The target is the putative HTH-type transcriptional regulator YybR, from bacteria.

Target sequence: MNLPTDQCDRNDVYAAMCPCRDMLDLLANKWSALAIGALEDGPLRNGELRRHLEGITPKVLSQTLKRLEDHDLLTRTVYPEVPARVEYELTDLGRSAAIPLAQLRDWVEDNVTAPA

Starting binder sequence: SEEEDEEIIEANVREILENLDDEETIFELFMILAKNLGRRVSRERIREMARELARYRQRVEGAKGAEEVLMEKIRELGRRILAQ

Nothing here is measured in a lab: every structure is computed, and every effect is judged from a model's assessment of the predicted interface.

## Leu29 to tyrosine

In the binder's second helix, Leu29 rests against the target's Val86. What does L29Y do here? It is predicted to be strongly deleterious, and the model cannot place the binder reliably. A bulky, polar-tipped ring may fit poorly where leucine fits well.

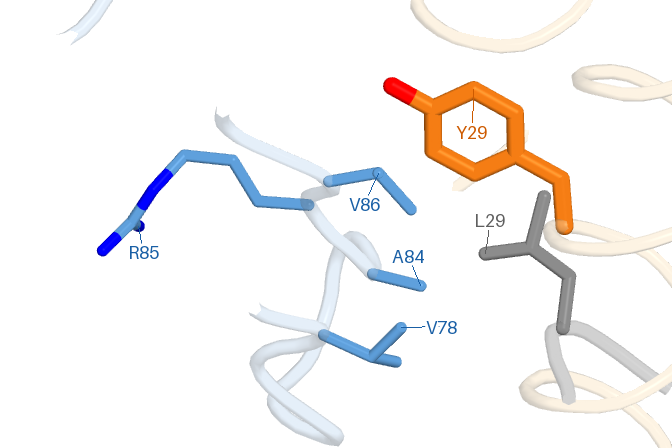
L29Y near Val78, Ala84, Arg85 and Val86, with the old side chain gray, the new one orange and target residues blue. Throughout, dashed lines are the polar contacts of just the one model drawn; the discussion ignores those that don't recur across predictions.

## Glu18 to aspartate

Glu18, in the binder's first helix, hydrogen-bonds to the target's Gly47 backbone and forms a salt bridge with its Arg50. How does the shorter acid of E18D compare? The replacement is predicted to be neutral. Aspartate loses the hydrogen bond but keeps the salt bridge, suggesting that charge matters more than reach.

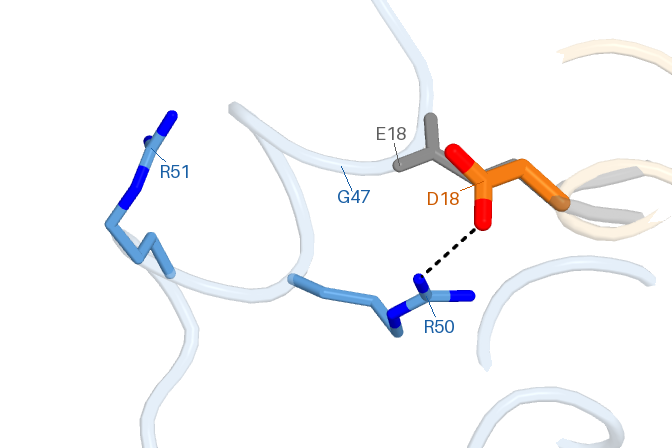
E18D with the target's Gly47, Arg50 and Arg51.

## Asp21 and Glu24

The binder's loop residue Asp21 lies against the target's Lys59, its backbone hydrogen-bonded to Ser62, while Glu24 in the second helix grazes the target's Arg76. What follows from D21H+E24R? This variant scores above the starting design and becomes the parent.

His21 keeps the old contacts and adds the target's Pro58. Arg24 forms a salt bridge with the target's Glu69 and lies along Arg76 despite their shared charge, while the binder's Glu28 loses touch with Val78. The added packing or the new charge pair could explain the gain, but neither replacement is tested alone.

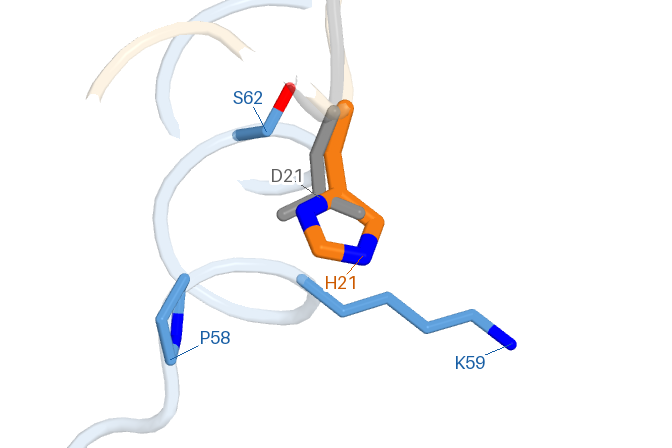
D21H with the target's Pro58, Lys59 and Ser62.

## Asn19 to aspartate

Asn19, in the binder's first helix, only brushes the target's Asn46, Val86 and Tyr88. Does N19D matter at so light a contact? The variant ranks worse than the parent. Aspartate brushes the same residues, so the contacts leave the drop unexplained.

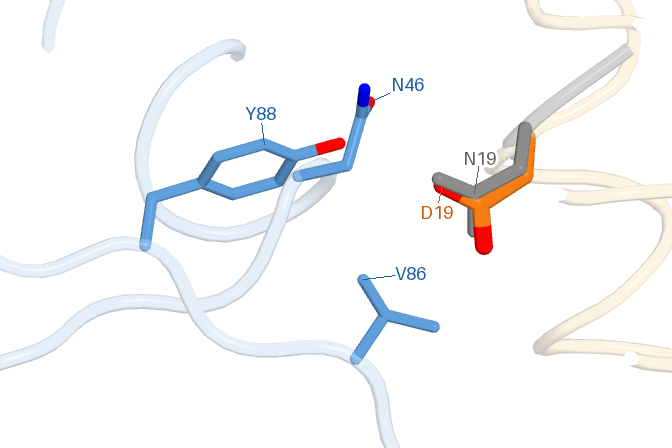
N19D with the target's Asn46, Val86 and Tyr88.

## Ile8 and Thr25

In the binder's first helix, Ile8 sits against the target's Val82; in its second, Thr25 hydrogen-bonds to the target's Arg76 and touches Val86. How does I8T+T25V fare? The pair is predicted to diminish binding.

Thr8 hardly reaches Val82. Val25 touches Arg76 and Val86 but has no hydroxyl for the hydrogen bond, and the binder's Arg24 no longer lies along Arg76. Any of these losses could be responsible.

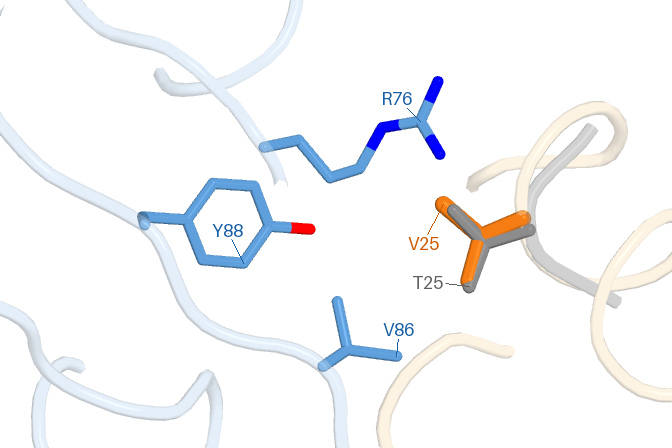
T25V with the target's Arg76, Val86 and Tyr88.

## Glu18 to lysine

The binder's Glu18 still engages the target's Gly47 and Arg50. What happens when E18K reverses its charge? By the model, this variant is far less likely to bind, and no dependable pose emerges. Since aspartate is tolerated, the likely cause is a positive charge facing an arginine-rich patch of the target.

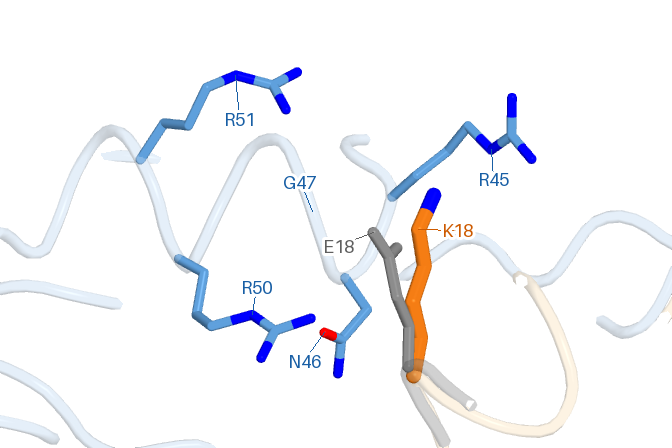
E18K with the target's Arg45, Asn46, Gly47, Arg50 and Arg51.

## Glu28 to arginine

Glu28, in the binder's second helix, makes a salt bridge with the target's Arg76. Where does E28R rank? It scores far below the parent, with the binder's position left uncertain. Attraction probably turns into repulsion, especially with the binder's Arg24 already beside Arg76.

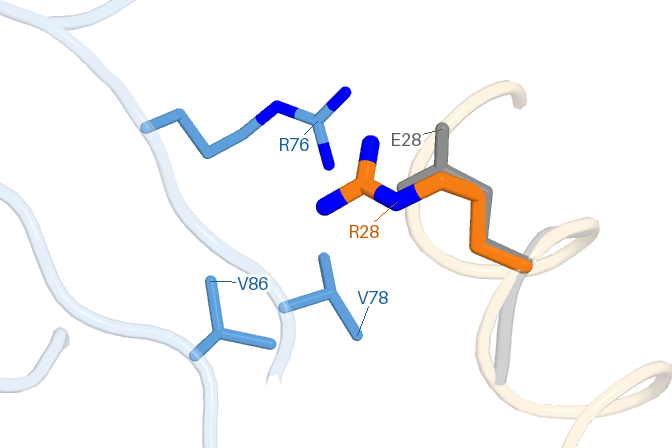
E28R, laid onto the parent's pose, with the target's Arg76, Val78 and Val86.

## Asn19 to threonine

What about N19T, which puts an uncharged side chain where the binder's Asn19 skims the target's Asn46, Val86 and Tyr88? It is predicted to be deleterious. Threonine skims only Asn46 and Val86. With aspartate also unfavorable, asparagine's amide may suit this spot, though such faint contacts offer little explanation.

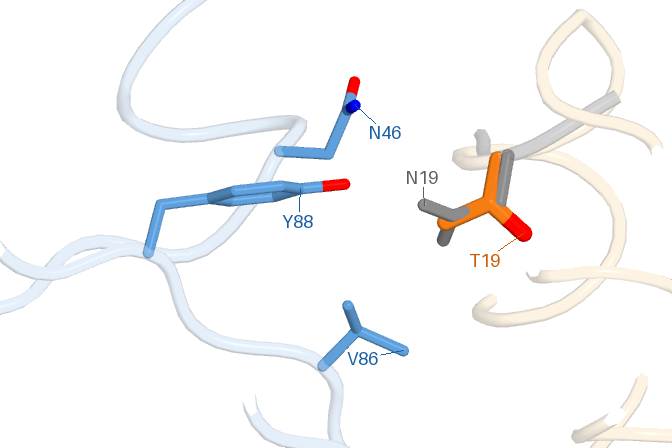
N19T with the target's Asn46, Val86 and Tyr88.

## Leu29 and Ile32

Along the binder's second helix, Leu29 meets the target's Val86, and Ile32 meets its Pro80 and Ala84. What comes of pairing a larger side chain with a smaller one in L29Y+I32V? The variant ranks far worse than the parent.

Tyr29 touches the target's Ala84, Arg85 and Val86 and hydrogen-bonds to the Val86 backbone, while Val32 keeps isoleucine's partners. The binder's Asn19 and Glu28 gain packing with Asn46 and Val78, respectively, but its Glu15 loses both the Ala84 contact and its own hydrogen bond to Val86. Tyrosine may be crowding its neighbor, and its earlier result makes it the likelier cause.

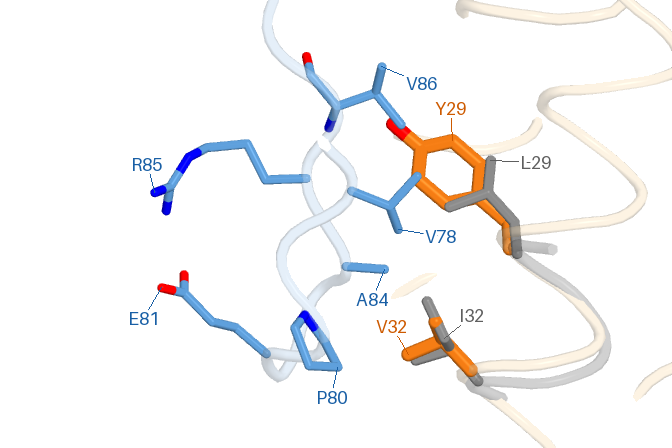
L29Y+I32V with the target's Val78, Pro80, Glu81, Ala84, Arg85 and Val86.

## Glu61 to lysine

Glu61, in a binder loop, scarcely reaches the target's Lys59. What is the effect of E61K? The prediction is essentially unchanged, and the parent stays. Lys61 lies near the like-charged Lys59, but at the edge of the interface, water probably screens the repulsion.

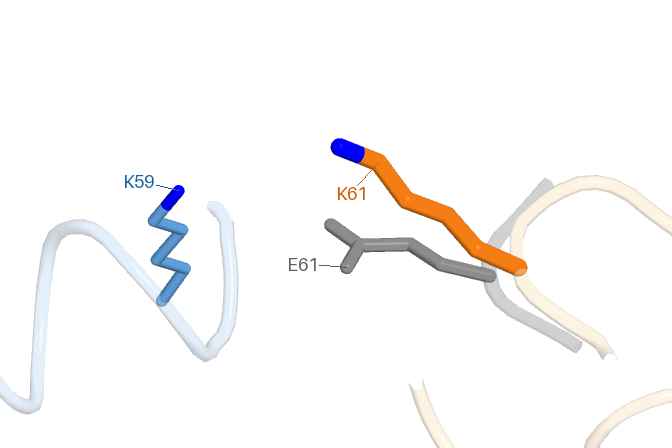
E61K with the target's Lys59.

## Asn36 to histidine

Asn36, in the binder's second helix, hydrogen-bonds to the target's Glu81 backbone and touches Val82. How does N36H change things? It is predicted to boost binding, and the variant becomes the parent. His36 hydrogen-bonds to the target's Pro80 backbone and rests on Glu81 and Val82. Its ring plausibly covers more of this loop while still supplying a polar partner for the backbone.

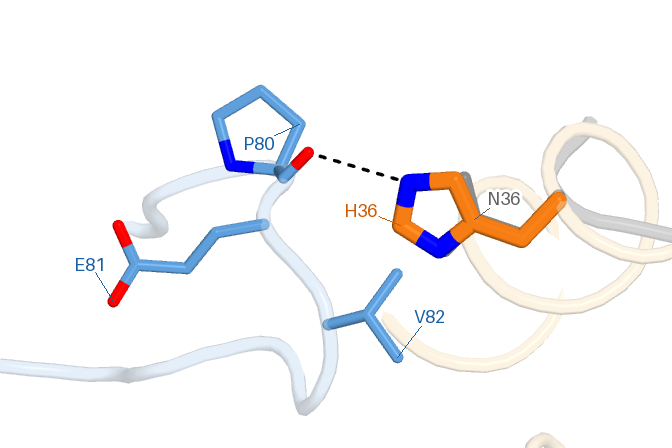
N36H with the target's Pro80, Glu81 and Val82.

## Ala11 to phenylalanine

Ala11, in the binder's first helix, sits against the target's Pro83. What does the larger side chain of A11F bring? The model finds this variant less likely to bind. Phe11 reaches the target's Val82 as well as Pro83, so lost contact is not the explanation. The ring may be too large for a comfortable fit.

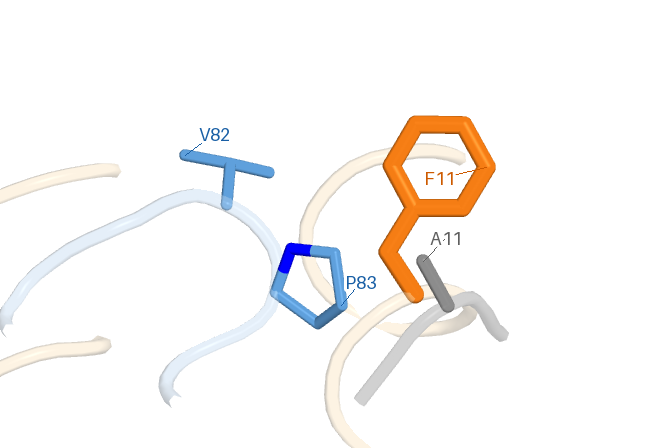
A11F with the target's Val82 and Pro83.

## Ile32 to arginine

The binder's Ile32 lies on the target's Pro80 and Ala84. How does I32R score? It falls far below the parent, and the model settles on no trustworthy arrangement. A long, charged side chain is probably a poor match for this small nonpolar patch.

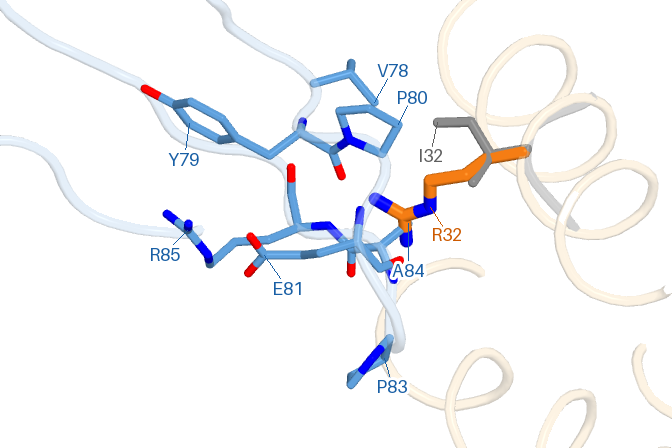
I32R, laid onto the parent's pose, with the target's Val78 through Glu81 and Pro83 through Arg85.

## Glu15 to threonine

Glu15, in the binder's first helix, forms a salt bridge with the target's Arg45, touches Arg85 and Val86, and hydrogen-bonds to the Val86 backbone. What does E15T do in this setting? It is predicted to be beneficial and is carried forward.

Thr15 gives up those contacts and instead nestles against the target's Ala84, hydrogen-bonding to its backbone. The binder's Asn19 now rests on Val86. The shorter side chain may let the helix sit more snugly, outweighing the lost salt bridge.

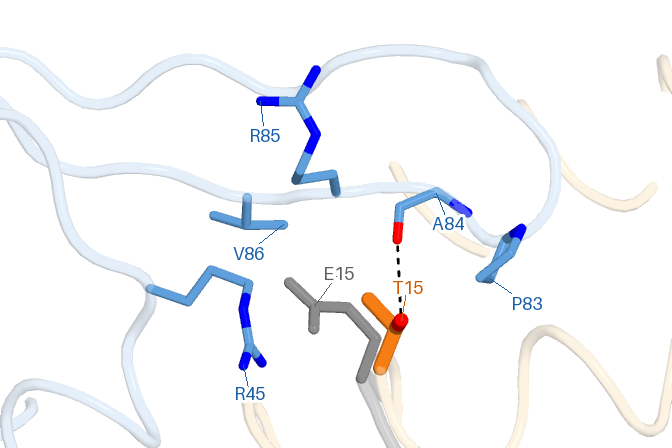
E15T with the target's Arg45, Pro83, Ala84, Arg85 and Val86.

## Ala54 and Lys64

Neither Ala54, in the binder's third helix, nor its loop residue Lys64 makes lasting contact with the target. Does A54V+K64E shift the prediction? The pair comes out neutral, and the parent is kept. Both new side chains also stay clear of the target, which probably explains the lack of effect.

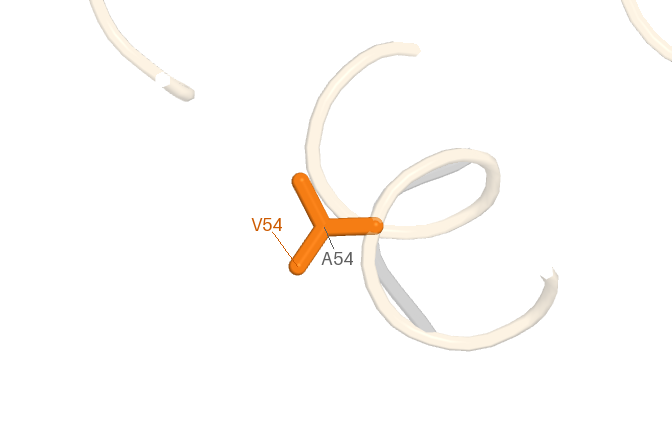
A54V, with no target residue close enough to be drawn.

## Leu29 beside Thr15

The binder's Leu29 still rests on the target's Val86, but the parent now has threonine at position 15. How does L29Y fare in this background? It is predicted to diminish binding sharply, and no reliable pose is found. Competition with Glu15 therefore cannot be the whole explanation, and tyrosine itself seems ill-suited to the site.

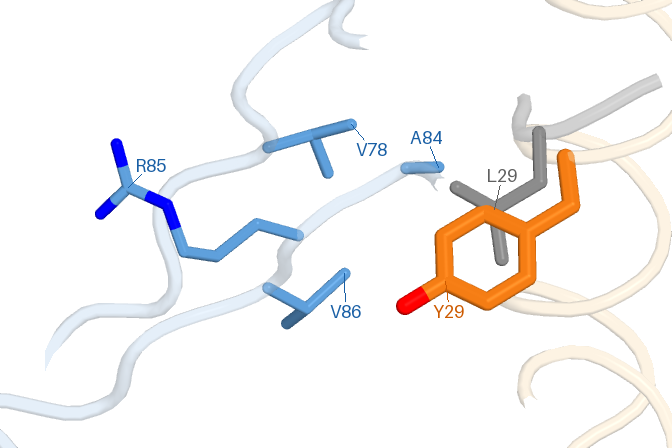
L29Y with the target's Val78, Ala84, Arg85 and Val86.

## What the predictions favor

The best design carries E15T+D21H+E24R+N36H. It ranks far better than the starting design, and the model is confident in its interface.

Its sequence: SEEEDEEIIEANVRTILENLHDERTIFELFMILAKHLGRRVSRERIREMARELARYRQRVEGAKGAEEVLMEKIRELGRRILAQ

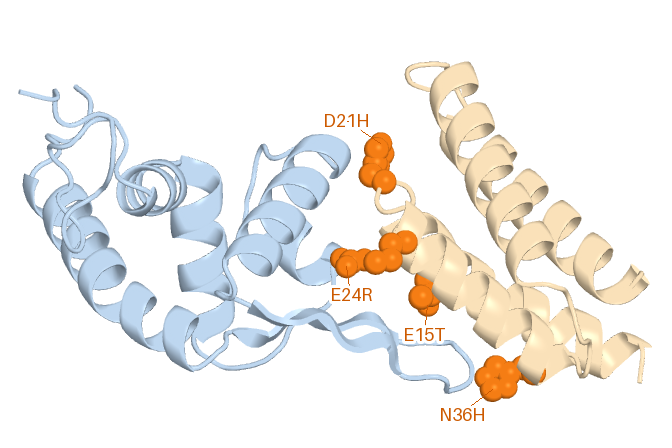
The whole final complex, with the target pale blue, the binder pale orange and side chains that differ from the start as orange spheres.

Along the target's Pro80 to Val86 stretch, the predictions favor compact nonpolar side chains: the binder's Ala11 on Pro83, Leu29 on Val86 and Ile32 on Pro80. Beside them, the binder's Asn12, Thr15 and His36 hydrogen-bond to the target's backbone, and Asn19 is preferred to aspartate or threonine.

The target's arginines call for acids at binder positions 18 and 28. In this design, Glu18 pairs with Arg45 and Glu28 with Arg76, which also hydrogen-bonds to the binder's Thr25. The binder's His21, against Pro58 and Lys59, and Arg24, paired with Glu69, are favored together.

The predictions argue against positive charge at binder positions 18, 28 and 32, tyrosine at 29, phenylalanine at 11 and the I8T+T25V combination. Positions 54, 61 and 64 appear tolerant of the replacements tried.